A tryptophan in a loop of the target, a DUF6950 domain-containing protein from Betaproteobacteria, marks a site where nonpolar helix residues lie close to charged ones. The binder is an antibody Fv, numbered sequentially along each chain shown rather than by an antibody convention. All structures and outcomes here are computed rather than measured, with each effect judged from how favorable the modelled interface looks.

Target: MKLHDYITGHLGRPFEWGKHDCVLFAVGWLEQTTGRDFLGPYKPWGSAIEAARKVAKAGGLDLLFDQQLAPINPHRAVDGDLAIIRGTAYLFSGAHVVSVGEEGLVFKDRLEAAYAWSHQIQKEEA

Starting design: VH: QVQLVQSGAEVKKPGSSVKVSCKASGGNFRLYPTHWVRQAPGQGLEWMGGISPRLGTADYNQRFKGRVTITADESTSTAYMELSSLRSEDTAVYYCARTGEMDDDDELRDYWGQGTLVTVSS VL: DIVMTQTPLSLSVTPGQPASISCRSSQSPVGSFASLNLHWYLQKPGQSPQLLIYFISDRASGVPDRFSGSGSGTDFTLKISRVEAEDVGVYYCMQGDDFTLTFGQGTKLEIK

In the starting model, light-chain Phe33 lies against target Trp17 and nearby small side chains. Salt bridges join heavy-chain Arg54 to target Asp62 and Asp66, heavy-chain Asp106 to target Lys57, and light-chain Asp58 to target Arg53.

Round 1. What happens with asparagine in place of heavy-chain Leu31, in CDR-H1, and serine in place of light-chain Leu36, in CDR-L1?

Prediction: Modelled binding is improved, and this design becomes the running best. Heavy-chain Asn31 still touches target Leu63 but gives up Gly59, while the packing at light-chain position 36 shifts from target Ala48 to Ile49. Smaller polar residues may fit these spots more easily, but neither substitution can be credited alone.

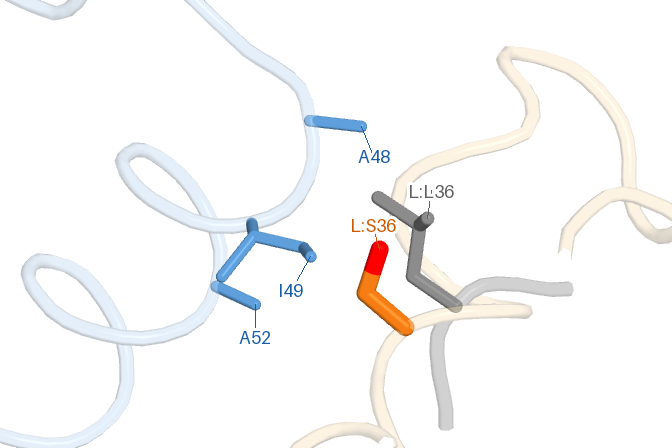
Serine (orange) in place of light-chain Leu36 (gray), with target Ala48, Ile49 and Ala52 in blue. The close-ups each come from a single predicted structure, whose polar contacts are dashed; the text counts only contacts that most of the models share.

Round 2. How does leucine fare in place of light-chain Phe33, in CDR-L1?

Prediction: Predicted affinity increases, and the leucine is kept. Like phenylalanine, it sits against target Trp17, Val23, Ala51, Ala52, Val55 and Leu61, though it no longer reaches Ala48. Its backbone now forms a hydrogen bond with that of target Gly87. Nearby, light-chain Ser36 bonds to the backbone of target Ala48, and light-chain Val30 moves from target Val106 to Glu102. A branched aliphatic side chain probably fits this nonpolar pocket better than a rigid ring.

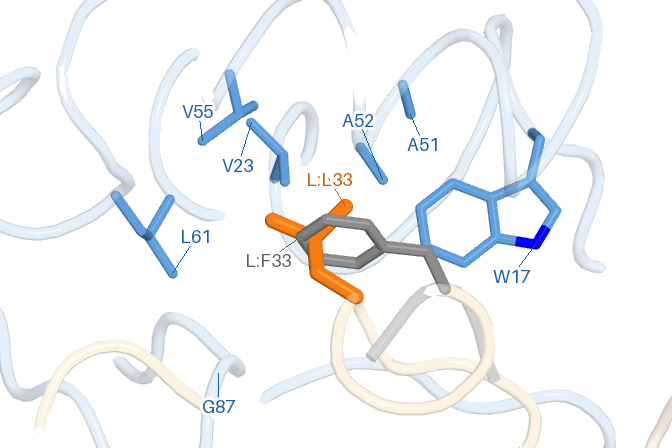
Leucine in place of light-chain Phe33, with target Trp17, Val23, Val55, Leu61 and Gly87.

Round 3. What is the effect of tryptophan in place of light-chain Phe55, in CDR-L2?

Prediction: Predicted binding is reduced, so phenylalanine stays. Both residues rest on target Ala52, Arg53 and Ala56. Heavy-chain Asp106 gains packing against target Lys57, but heavy-chain Tyr32 leaves target Gly59, light-chain Ile56 leaves target Ile49, and light-chain Asp98 loses its hydrogen bond to the backbone of target Leu61. The larger ring may nudge the antibody out of register.

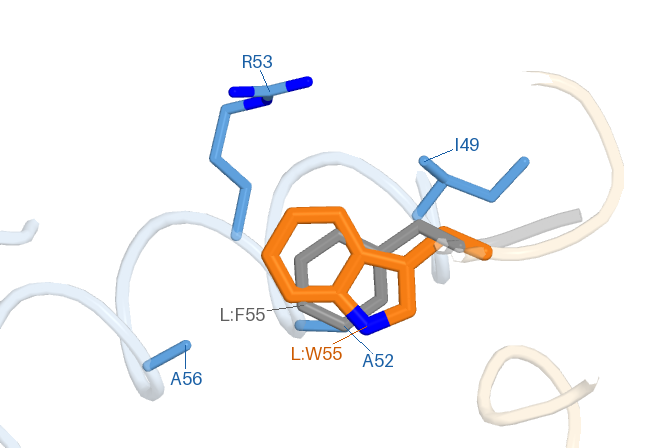
Tryptophan in place of light-chain Phe55, with target Ile49, Ala52, Arg53 and Ala56.

Round 4. What follows from arginine in place of light-chain Val30, in CDR-L1?

Prediction: The substitution is predicted to destabilize the complex and is dropped. Valine's packing against target Glu102 gives way to a salt bridge with Glu103. Meanwhile, light-chain Leu33 and Asp98 lose their hydrogen bonds to the target backbone at Gly87 and Leu61, respectively. The new charge pair apparently does not repay those losses.

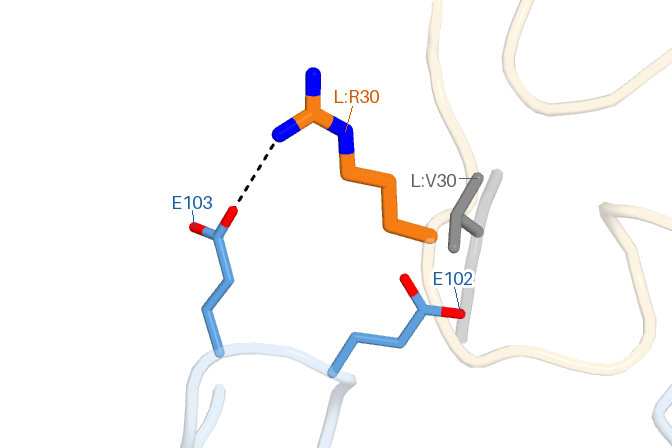
Arginine in place of light-chain Val30, with target Glu102 and Glu103.

Round 5. What does leucine do in place of light-chain Pro29, in CDR-L1?

Prediction: It is predicted to stabilize the complex and joins the running best. Proline has no lasting contact with the target, whereas leucine lies against target Arg86. Arginine's hydrocarbon stem can support nonpolar packing, which may outweigh the packing lost between light-chain Asp98 and target Asp62.

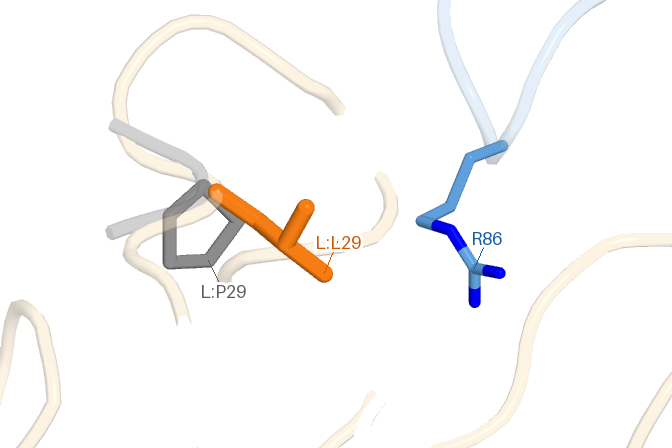
Leucine in place of light-chain Pro29, with target Arg86.

Round 6. What happens with tyrosine in place of light-chain Leu33 and phenylalanine in place of light-chain Tyr54, a framework residue?

Prediction: Predicted affinity decreases sharply, and neither is kept. Light-chain Tyr33 still meets target Trp17, Val55 and Leu61 and picks up Ala52, but loses Val23, Ala51 and the backbone hydrogen bond with Gly87. Light-chain position 54 loses its faint touch on target Arg53. Heavy-chain Asp106 no longer bonds to that arginine, and light-chain Leu29 leaves target Arg86. Crowding in the pocket is plausible, but the effects of the two substitutions cannot be separated.

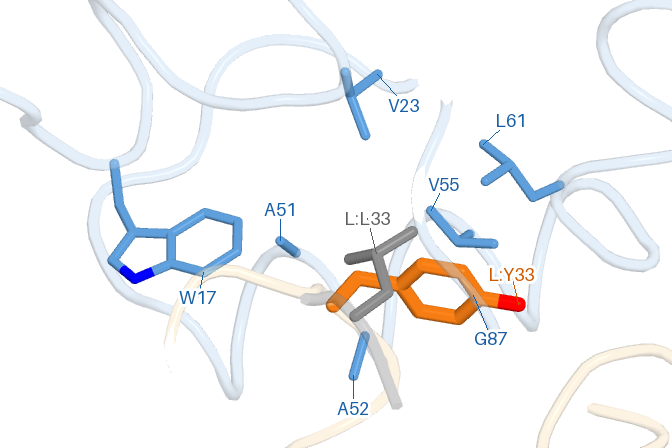
Tyrosine in place of light-chain Leu33, with target Trp17, Val23, Ala51, Val55 and Gly87.

Round 7. How does phenylalanine alone fare in place of light-chain Leu33?

Prediction: Predicted binding is greatly reduced, so leucine remains. The ring keeps target Ala51 and Val55 but loses Trp17, Val23 and Leu61, and light-chain Leu29 again leaves target Arg86. The backbone hydrogen bond with target Gly87 survives, suggesting that leucine's advantage comes from its shape more than from that bond.

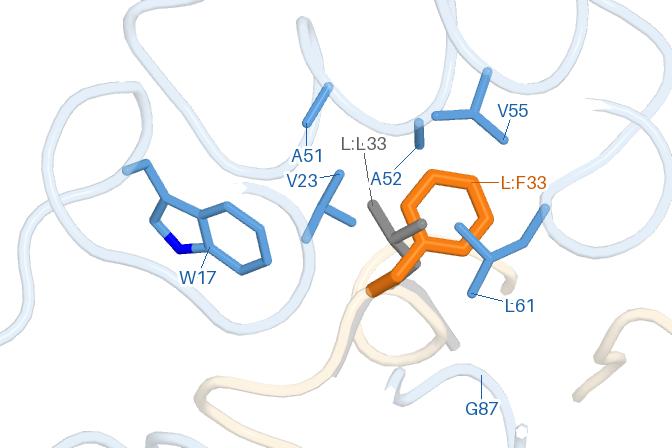
Phenylalanine in place of light-chain Leu33, with target Trp17, Val23, Ala51, Val55 and Leu61.

Round 8. What is the effect of arginine in place of light-chain Ile56, in CDR-L2?

Prediction: Computed affinity decreases, and the running best stands. Either side chain contacts target Ile49. Although light-chain Leu33 gains target Ala52, both it and light-chain Ser32 lose hydrogen bonds to target Gly87, and light-chain Asp97 loses its salt bridge to target Arg86. The cost seems indirect, since the local contact does not explain it.

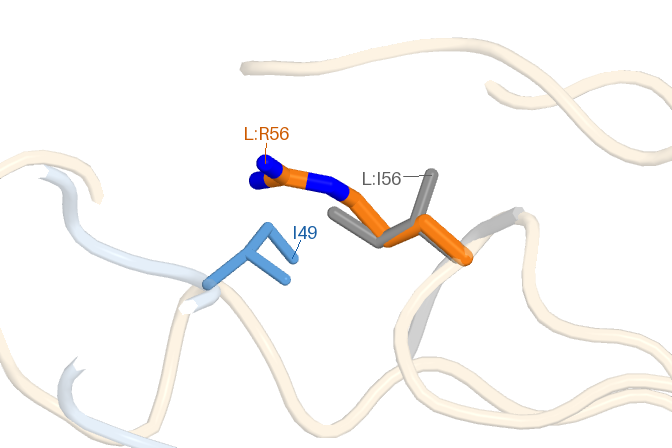
Arginine in place of light-chain Ile56, with target Ile49.

Round 9. What does glutamine do in place of heavy-chain Asp106, in CDR-H3?

Prediction: It is expected to destabilize the complex, so aspartate is retained. Aspartate makes a salt bridge with target Lys57 and a backbone hydrogen bond to Arg53, while glutamine merely rests against the lysine. Light-chain Leu33 again gains target Ala52, to no net benefit. This basic stretch of helix appears to favor a negative partner.

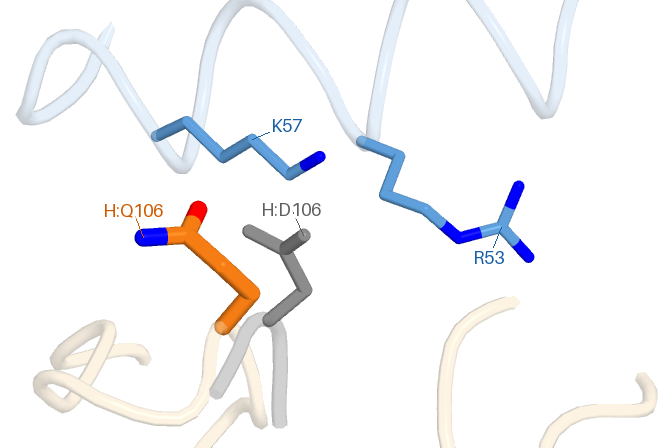
Glutamine in place of heavy-chain Asp106, with target Arg53 and Lys57.

Round 10. What follows from serine in place of heavy-chain Tyr32, in CDR-H1?

Prediction: Predicted binding is essentially unchanged, and tyrosine stays. The ring only grazes target Ala56 and Gly59, and serine makes no persistent contact, so there is probably little to lose.

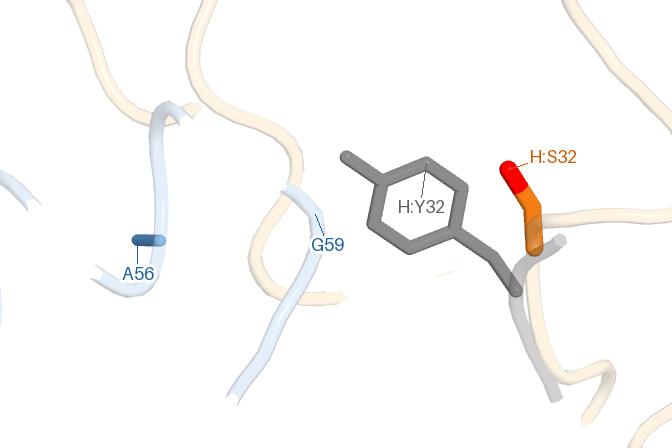
Serine in place of heavy-chain Tyr32, with target Ala56 and Gly59.

Round 11. How does arginine fare in place of light-chain Phe99, in CDR-L3?

Prediction: Modelled affinity holds about level, and the substitution is not adopted. Packing against target Asp62 and Tyr115 is exchanged for a salt bridge with Asp62 and a hydrogen bond to the backbone of Ile84. Heavy-chain Leu55 gains contact with target Asp62 and Asp66. However, heavy-chain Arg54 loses its bridge to target Asp62 and approaches the like-charged Lys123, while heavy-chain Asp59 lets go of target Tyr115. Gains and losses seem to cancel.

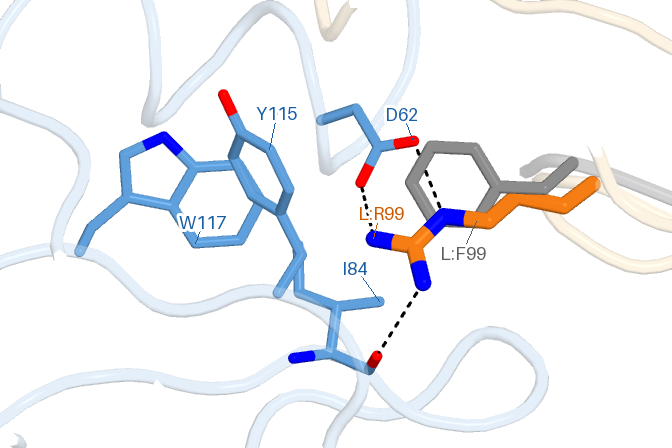
Arginine in place of light-chain Phe99, with target Asp62, Ile84, Tyr115 and Trp117.

Round 12. What happens with phenylalanine in place of light-chain Leu29?

Prediction: Expected binding is about the same, and the running best keeps leucine. Both side chains lie against target Arg86, so this position appears to accept either nonpolar shape.

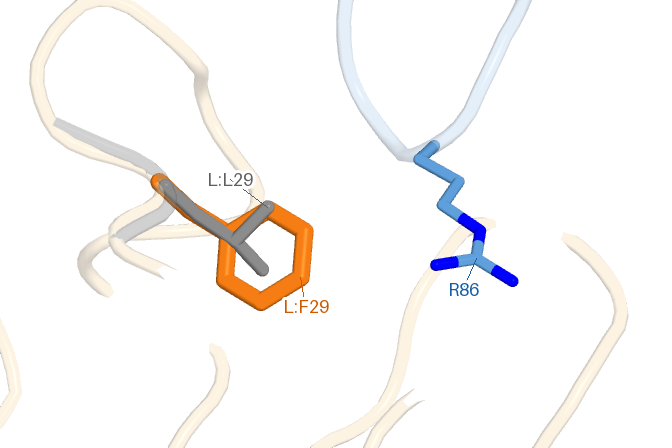
Phenylalanine in place of light-chain Leu29, with target Arg86.

Round 13. What is the effect of aspartate in place of light-chain Tyr54, in the framework?

Prediction: Predicted affinity decreases steeply, and tyrosine is retained. Tyrosine only brushes target Arg53, and the variant cannot be placed reliably on the target, so contacts do not explain the result. The ring may help support the neighboring binding loops.

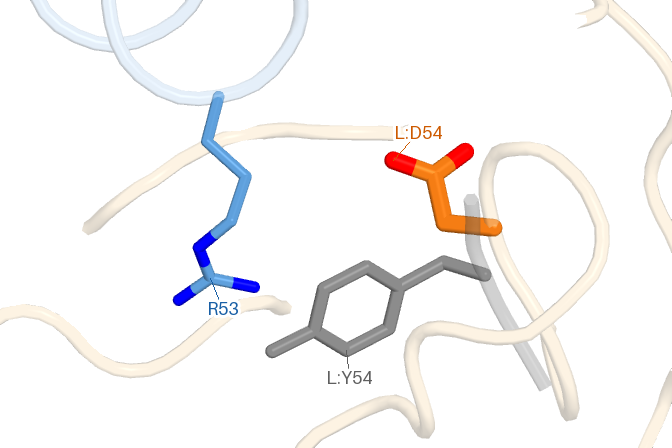
Aspartate in place of light-chain Tyr54, with the variant laid onto the earlier design's pose and target Arg53 drawn.

Round 14. What does asparagine do in place of light-chain Val30?

Prediction: Computed binding is roughly unchanged, so valine stays. Asparagine preserves the packing against target Glu102 that arginine gives up, suggesting that compact size matters more here than polarity.

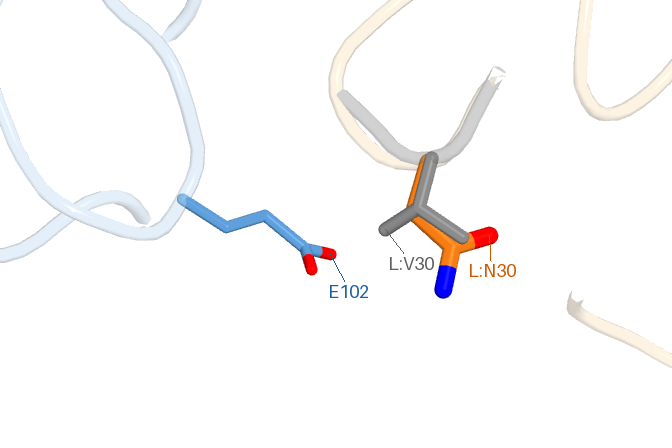
Asparagine in place of light-chain Val30, with target Glu102.

The overall best is the design from round 5, carrying heavy-chain Asn31 and light-chain Leu29, Leu33 and Ser36. Its predicted binding is greatly improved over the start, and its interface is modelled with confidence.

Final design: VH: QVQLVQSGAEVKKPGSSVKVSCKASGGNFRNYPTHWVRQAPGQGLEWMGGISPRLGTADYNQRFKGRVTITADESTSTAYMELSSLRSEDTAVYYCARTGEMDDDDELRDYWGQGTLVTVSS VL: DIVMTQTPLSLSVTPGQPASISCRSSQSLVGSLASSNLHWYLQKPGQSPQLLIYFISDRASGVPDRFSGSGSGTDFTLKISRVEAEDVGVYYCMQGDDFTLTFGQGTKLEIK

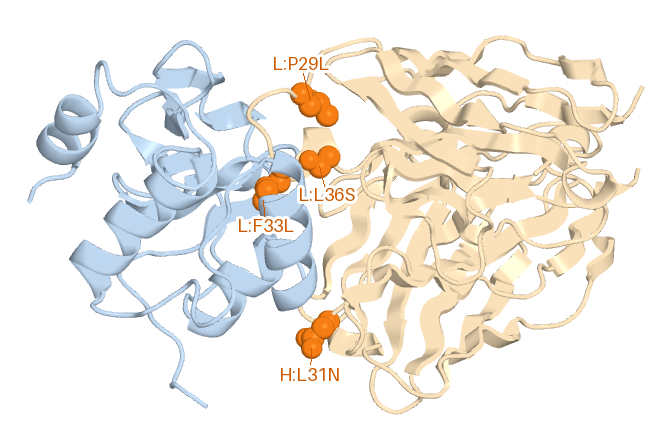
The whole final complex, with the target pale blue, the binder pale orange and side chains that differ from the start as orange spheres.

Against this target, the predictions favor a closely fitted CDR-L1. Light-chain position 33 does best with leucine in the pocket beside target Trp17. Light-chain position 29 suits leucine or phenylalanine against target Arg86, and position 30 a compact residue against target Glu102. Small polar residues at heavy-chain position 31 and light-chain position 36 are favored as a pair.

Along the target helix bearing Arg53 and Lys57, the predictions favor an acidic residue at heavy-chain position 106, together with light-chain Tyr54, Phe55 and Ile56. Heavy-chain position 32 and light-chain position 99 tolerate the alternatives tried. The choices to avoid are aromatic rings at light-chain position 33, aspartate at 54, tryptophan at 55 and arginine at 30 or 56, as well as neutralizing heavy-chain Asp106. In these models, a new salt bridge brings no net gain when existing polar contacts are lost along the way.